The target was a DUF4360 domain-containing protein from a Bdellovibrionales bacterium, possibly just one domain of it. The site was a surface of strands and adjoining loops, mixing aromatic and aliphatic side chains with several basic ones. A 63-residue minibinder lay against it with two helices.

Target sequence: MKKTTRRKQQIQSRNQSVASASKLGRWLLAGVMAFGLLQSATADVQLGDVDVAGNGCPGGDNVYVFHSQYSGRLIVVFWEYELDQSKSSSRILRQACSAAIPFSLPPGERLVLESPAMGGYFDMDAETSLQTKMEAFFAGNSSPEVKGTIETTDSGETSRYYFRDDNIQVVSQCGEEGILRLNTSLLLKGKGGTSKANVKTAAVTLKTEPCSIN

Starting binder: EEESKDDSSKFKKIIEKLLYALKWAVEMLKQDSDDKSSEKRKKAIKEMLKNLLEKLDKKIKKK

Here is the predicted structure of the unmutated complex.
Amino acid sequence: MKKTTRRKQQIQSRNQSVASASKLGRWLLAGVMAFGLLQSATADVQLGDVDVAGNGCPGGDNVYVFHSQYSGRLIVVFWEYELDQSKSSSRILRQACSAAIPFSLPPGERLVLESPAMGGYFDMDAETSLQTKMEAFFAGNSSPEVKGTIETTDSGETSRYYFRDDNIQVVSQCGEEGILRLNTSLLLKGKGGTSKANVKTAAVTLKTEPCSIN
Amino acid sequence: EEESKDDSSKFKKIIEKLLYALKWAVEMLKQDSDDKSSEKRKKAIKEMLKNLLEKLDKKIKKK
Repeated sequence: MKKTTRRKQQIQSRNQSVASASKLGRWLLAGVMAFGLLQSATADVQLGDVDVAGNGCPGGDNVYVFHSQYSGRLIVVFWEYELDQSKSSSRILRQACSAAIPFSLPPGERLVLESPAMGGYFDMDAETSLQTKMEAFFAGNSSPEVKGTIETTDSGETSRYYFRDDNIQVVSQCGEEGILRLNTSLLLKGKGGTSKANVKTAAVTLKTEPCSIN
Repeated sequence: EEESKDDSSKFKKIIEKLLYALKWAVEMLKQDSDDKSSEKRKKAIKEMLKNLLEKLDKKIKKK
């Protein structure tokens, strides 16, 4: 009878693994549905359509906005946010984009913006600098900037950049409606040539919290 | 036909923009990562894909 040796080694570990994996698979599907309901209850901010302005985001259709209700991460993706020295007579190039996203909340809540981040690519000649700036804030308020500086010296460099500040937190006033803003800018300085830089993404984490409206 | 070509080209551009946006949103989430946020990142990517499929489905039903 195969029961003796195979029973002990195989049954205990394999049956538990197989049963756990099979039941975990079904519970994961149920958990995703239940987690989705929980997400709906905890992520109760509603976002309106983005409006953009600036030479880094010409025309309203060249950005895309994602918002994860699981992580709270709001991500703006830029389609055509690029500086290119080879297409300009200037040694100093600047682009900026202001994005405005309307939001609404249930009564007695306020919105919190955390951990702004900005990322993209550069392909820079020698003796070139790139400055990046980002703000995430509410209309009527100010916010610290996420700043980045990249400099080349003896040789060029092609790379990604990503600048984030986890110490930045901005809160809205208590209210049902408002506008959050994401402002970005690039400043490219060089002696001339073919340097390029872009913005691919800007992100901020959205959270909600009760506010004492008294 | 010419009309059909134009519609197919516009649809292809919509798809390309959506895939571009997904690519770069995923790259941002990967750059955000720490060890604990990996599970939240996976859930966020699944959520983004679901939202994109819903947007695409709506555009198909509009024709």

All structures and binding effects here were inferred by computation, and none was observed in an experiment. Each step made several swaps in the parent, meaning the best design so far, and was compared with it.

## Step 1: Four swaps across both helices

K17->R, L29->Q, E47->A and M48->K came out behind in the prediction. In the parent, K17 had rested on target W79, L29 on target R73 and I75, and M48 on target F66, while E47 hydrogen-bonded to target S68 and the Q69 backbone. The variant could not be placed reliably, so its contacts were unknown. Making two hydrophobic contacts polar while removing those hydrogen bonds may have been too much.

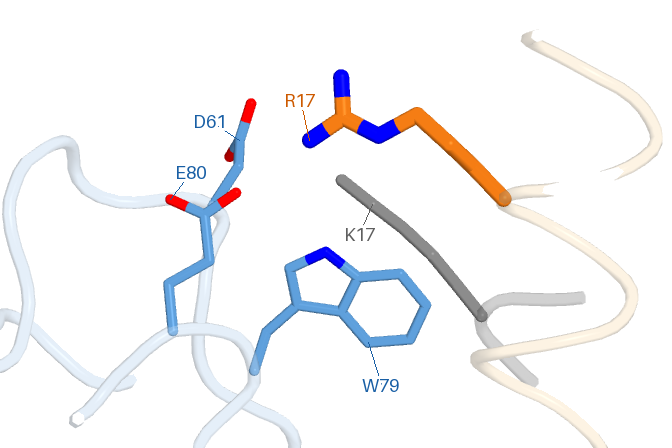
K17->R laid onto the parent's pose near target D61, W79 and E80, with the old side chain gray, the new one orange and target residues blue. Here and below, any dashes link polar atoms that lie close in one sampled model; only those that persist from model to model count as bonds in the text.

## Step 2: Two leucines

With L22->E and L52->F, the binder was less likely to bind, by the model. L22 had only grazed target F66, and glutamate made no consistent contact. L52 had sat against F66, whereas phenylalanine merely brushed target Y64. The larger ring thus added no packing, and a charge at 22 may also have disturbed the binder's own core.

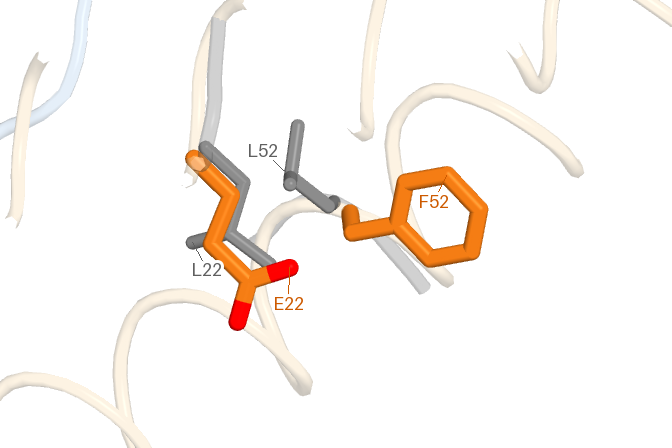
L22->E and L52->F, with the old binder laid onto the new pose and no target residue close enough to draw.

## Step 3: Larger hydrophobic side chains

The prediction put A21->M, L22->F and E47->M behind the parent. A21 had nestled among target Y64, F66 and V77. Methionine reached target V63 and W79 but left F66, and the binder shifted. F22 found no regular partner, while M47 kept target Y70 but lost the glutamate's hydrogen bonds. Crowding at 21 and that polar loss were both plausible causes.

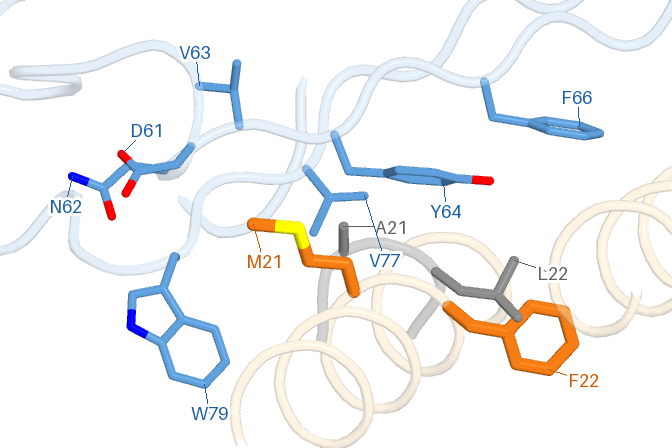
A21->M and L22->F, with target residues including V63, Y64, F66, V77 and W79.

## Step 4: Proline and alanine

K17->P with Y20->A lowered the modelled likelihood of binding. Both new residues still touched target W79, but alanine gave up the tyrosine's contact with target V77 and its hydrogen bonds to target K200 and the F78 backbone. Proline lacks a backbone NH and may have strained the first helix, though its effect was not separated from the alanine's.

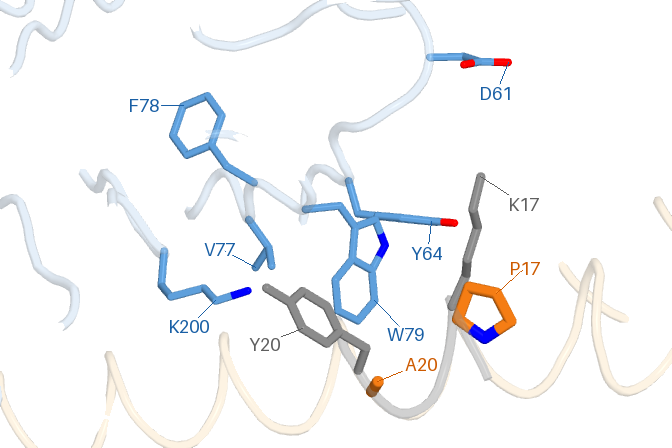
K17->P and Y20->A beside target V77, F78, W79 and K200.

## Step 5: Two basic side chains

L29->K and K43->R finished behind in the prediction. Arginine leaned on target Y70 just as lysine had. K29 kept target I75 and gained a hydrogen bond to target S71, but lost the leucine's contact with target R73. Position 29 was the likelier cause, since it brought a positive charge close to that arginine.

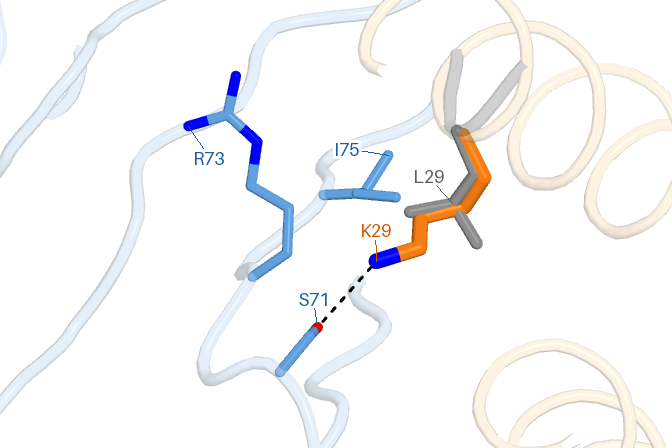
L29->K with target S71, R73 and I75.

## Step 6: An aspartate and two rings

By the model, L18->D, E27->F and M48->Y made binding less likely. D18 added a hydrogen bond to its existing partner, target Y64. Y48 spread from target F66 to H67, S68 and I75, and bonded to the R73 backbone. However, F27 could only lie against target R160, where glutamate had formed a salt bridge, and binder Y20 lost its hold on target V77 and F78. The new contacts apparently did not repay the losses.

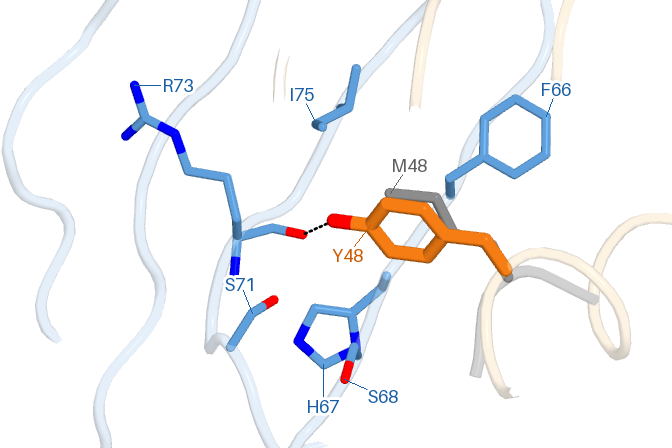
M48->Y near target F66, H67, S68, R73 and I75, with the old binder laid onto the new pose.

## Step 7: Positions 28, 44 and 53

M28->F, A44->V and L53->K came out ahead in the prediction, and this variant became the parent. Phenylalanine kept target Y162, T201 and A203 while giving up the methionine's contacts with I75, A117 and A202. A rigid ring may have suited this patch better than a flexible chain. V44 settled against target S68, which alanine had only skimmed, and position 53 stayed off the interface. Binder D34 also gained a salt bridge to target R164. No single swap could be credited.

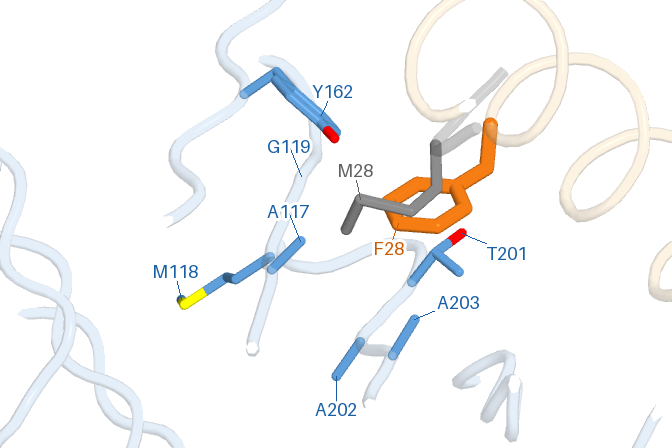
M28->F among target A117, Y162, T201, A202 and A203.

## Step 8: Shorter acids and a hydroxyl

E27->D, F28->Y and E47->D fell far behind in the prediction. Each acid became one carbon shorter. D27 lost the salt bridge to target R160, and D47 still hydrogen-bonded to target S68 and the neighbouring loop but no longer lay against F66 or Y70. Y28 kept the phenylalanine's partners and added target I75, and the binder moved on the site. Reach probably mattered, although the new hydroxyl might also have fitted poorly.

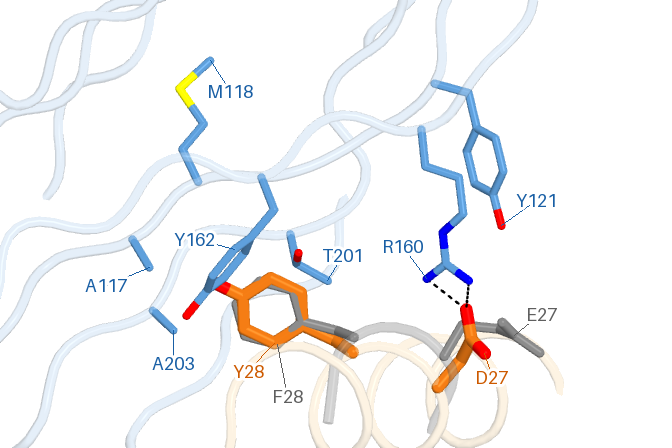
E27->D and F28->Y near target R160, Y162, T201 and A203.

## Step 9: Tryptophan and lysine

W24->N with K43->R left the predicted chance of binding about the same, so the parent stayed. Asparagine retained the tryptophan's contact with target K200 but lost Y121, and R43 again rested on target Y70. The large ring at 24 seemed dispensable in this parent.

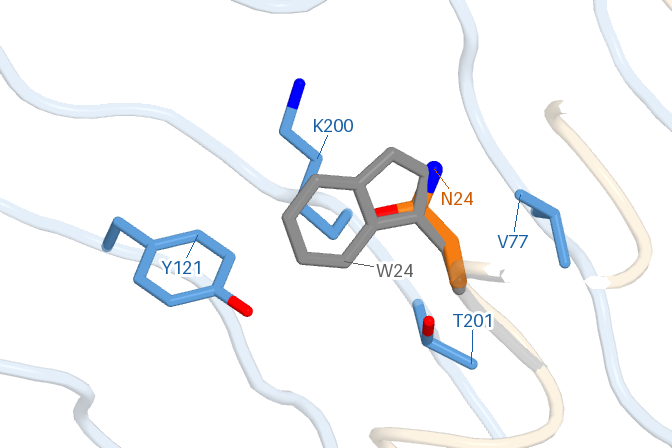
W24->N with target V77, Y121, K200 and T201.

## Step 10: Aliphatic side chains and an acid

A variant carrying Y20->L, F28->I, L29->I and N51->D was far less likely to bind, by the model. L20 kept only target W79, shedding the tyrosine's hydrogen bonds. I28 picked up target I75 but lost A203. I29 and D51 kept their predecessors' contacts, while binder D34 lost its salt bridge. Losing the ring at 28 was one plausible cause, and two beta-branched residues in a row may have weakened the helix.

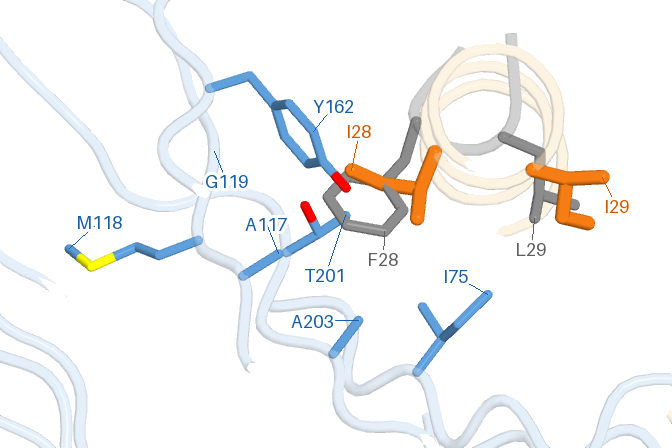
F28->I and L29->I beside target I75, Y162, T201 and A203.

## Step 11: Positions 31 and 62

Q31->I and K62->E ran about level with the parent in the prediction and were not kept. Isoleucine lay against target Y162 as glutamine had, and binder position 62 stayed clear of the target. A greasier side chain at 31 offered no evident benefit.

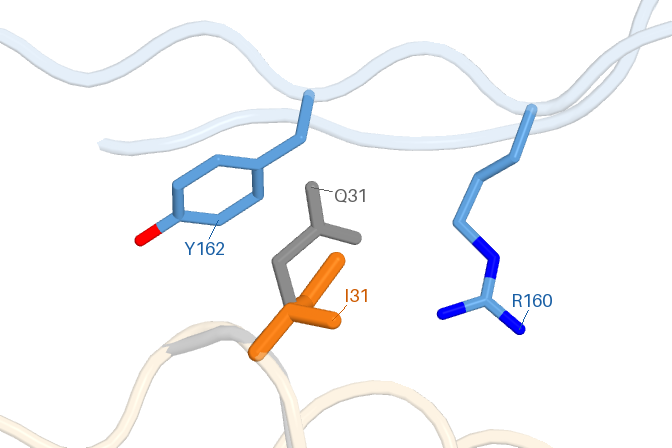
Q31->I next to target R160 and Y162.

## Step 12: Positions 17, 24, 28 and 47

The model rated K17->V, W24->T, F28->M and E47->G much less likely to bind. V17 added target Y64 to W79, T24 traded target Y121 for V77, and M28 recovered its original broad contacts. Glycine, however, lost everything E47 had done at target F66, S68, Q69 and Y70. That loss and glycine's poor helix propensity were strong suspects, along with removal of the ring at 28.

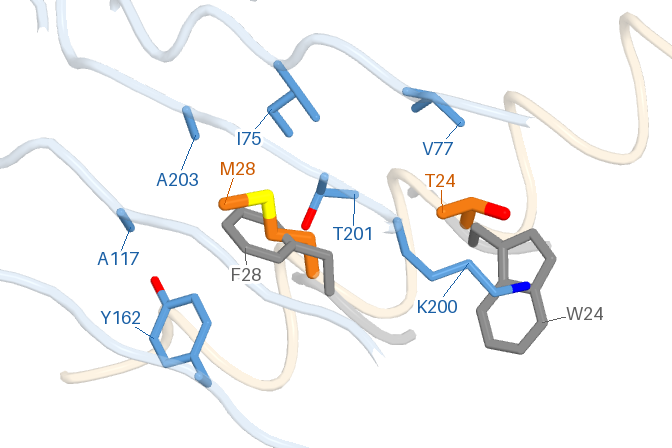
W24->T and F28->M with target residues including V77, Y162, K200 and A203.

## Step 13: Along the second helix

K40->Y, K42->E, K43->R and K46->E moved ahead in the prediction and were all carried forward. K40 had touched only target Y70, whereas tyrosine covered both Y70 and S71, plausibly a better match for that aromatic loop. R43 stayed on Y70. Positions 42 and 46 remained off the interface, though their new charges could have helped the helix or complemented the site's basic residues. The gain came despite binder D34 losing its salt bridge.

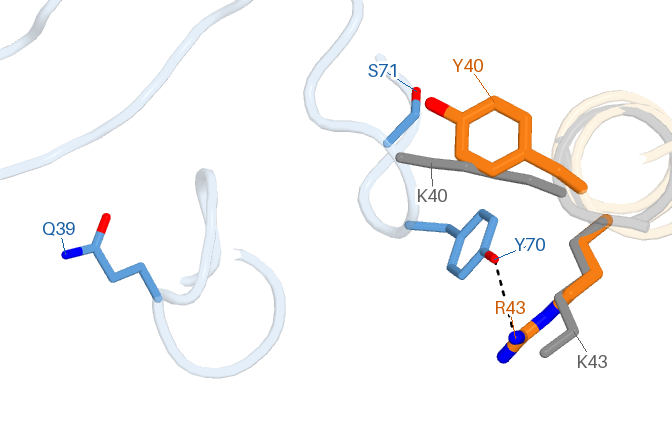
K40->Y and K43->R near target Q39, Y70 and S71.

## Step 14: Positions 20 and 48

Y20->R plus M48->L was more likely to bind, by the model, and became the new parent. Arginine surrendered the tyrosine's hydrogen bonds and only brushed target W79, while leucine kept the methionine's contacts with target Y64 and F66. Meanwhile, binder W24 gained target V77 and W79, and the backbone of binder K17 bonded to W79. Removing the tyrosine may have let these neighbours settle closer, or leucine may have fitted better. Either way, Y20 had not been essential.

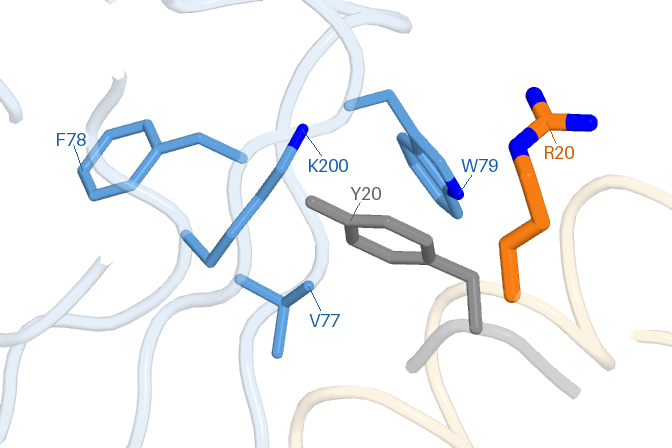
Y20->R beside target V77, F78, W79 and K200.

## Step 15: Two charges turned hydrophobic

With E47->L and K55->I, the design dropped far behind in the prediction. E47 had lain across target F66, S68 and Y70, bonding to S68 and the Q69 and Y70 backbone, while K55 had rested on target Y64. No trustworthy placement emerged for the variant. Leucine could not supply those hydrogen bonds, a likely explanation, although I55 may have contributed.

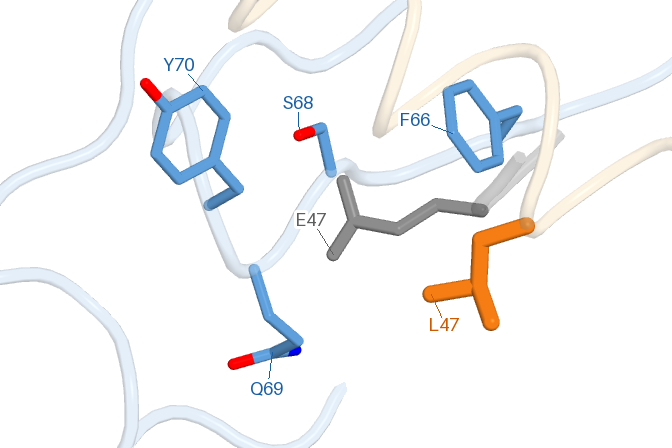
E47->L laid onto the parent's pose at target F66, S68, Q69 and Y70.

## Step 16: Two arginines and an aspartate

R20->Q, D34->E and R43->A came out neither ahead nor behind in the prediction, and the parent was retained. Q20 grazed target W79 as arginine had, and loop position 34 had no lasting contact before or after. Even alanine at 43 still touched target Y70, suggesting that neither arginine was crucial.

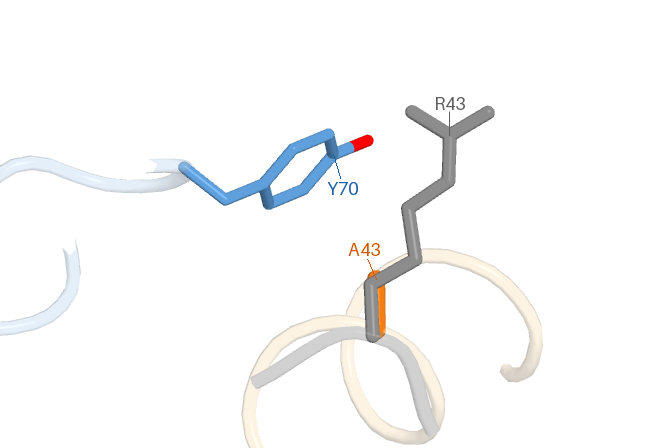
R43->A against target Y70.

## Step 17: Early in the first helix

After S8->E and K13->E, binding was about equally likely by the model, so neither was kept. Both positions stayed away from the target, and extra negative charge there brought no apparent advantage.

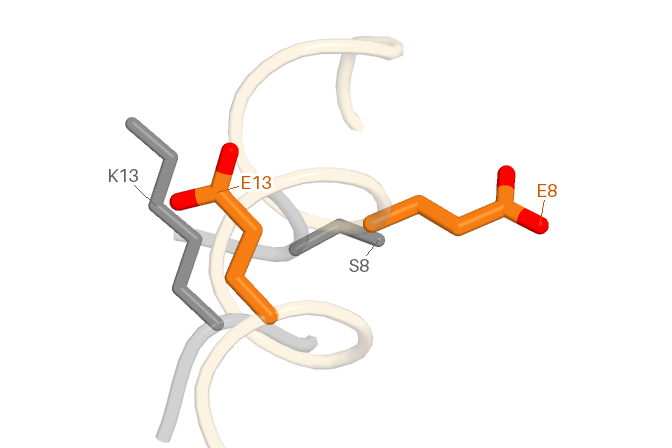
S8->E and K13->E, with no target residue near enough to draw.

## Step 18: The first helix's binding face

K17->N, R20->T, A21->E and F28->A trailed the parent by a wide margin in the prediction. N17 lost the lysine's links to target D61 and W79, T20 made no regular contact, and E21 put a charge against W79 where alanine had sat. A28 touched target V77 and T201 but abandoned A117, Y162 and A203. The binder shifted, and its D32 lost the salt bridge to target R164. The first helix had probably been loosened at both ends of its contact.

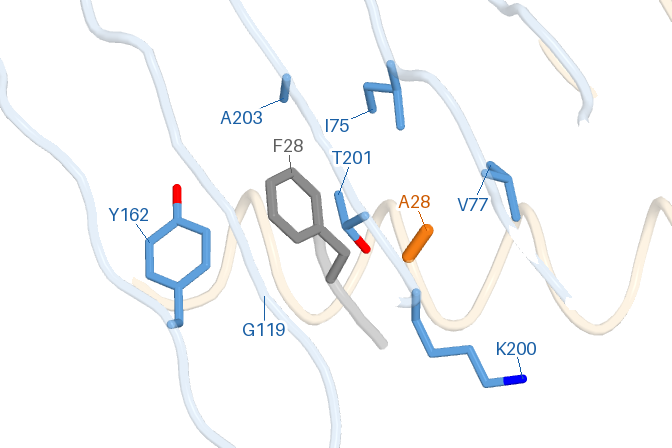
F28->A with target V77, Y162, T201 and A203.

## The resulting design

The best design was the one from step 14. It came out far ahead of the start in the prediction, with a confidently modelled interface. It carried Y20->R, M28->F, K40->Y, K42->E, K43->R, A44->V, K46->E, M48->L and L53->K.

Final binder: EEESKDDSSKFKKIIEKLLRALKWAVEFLKQDSDDKSSEYRERVIEELLKNLKEKLDKKIKKK

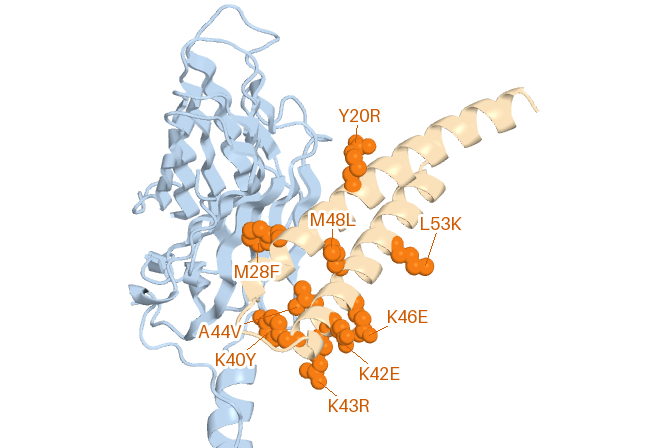
The whole final complex, with the target pale blue, the binder pale orange and side chains that differ from the start as orange spheres.

## What the predictions favored

Because swaps always came in groups, these preferences were inferences. On the first helix, the predictions favored phenylalanine at 28 against target A117, Y162, T201 and A203, leucine at 29 on target I75, and lysine at 17 and a small residue at 21 by target W79. Acids faced the target's arginines, with E27 reaching R160 and D32, which was never swapped, pairing with R73 and R164.

On the second helix, the most consistent preference was glutamate at 47, long enough to lie on target F66 and Y70 while hydrogen-bonding to S68 and the loop backbone. Every variant that replaced it fell behind. The favored design also had Y40 and V44 on target Y70, and L48, N51, L52 and K55 around target Y64 and F66. Binder positions 20, 24, 31 and 43 tolerated some substitutions.

The changes to avoid, by the model, were shortening or removing the acids at 27 and 47, replacing the phenylalanine at 28, putting polar or positive side chains at 29, enlarging 21, and placing a charge or a bulky ring at 48. Extra contacts alone did not make binding more likely in the prediction.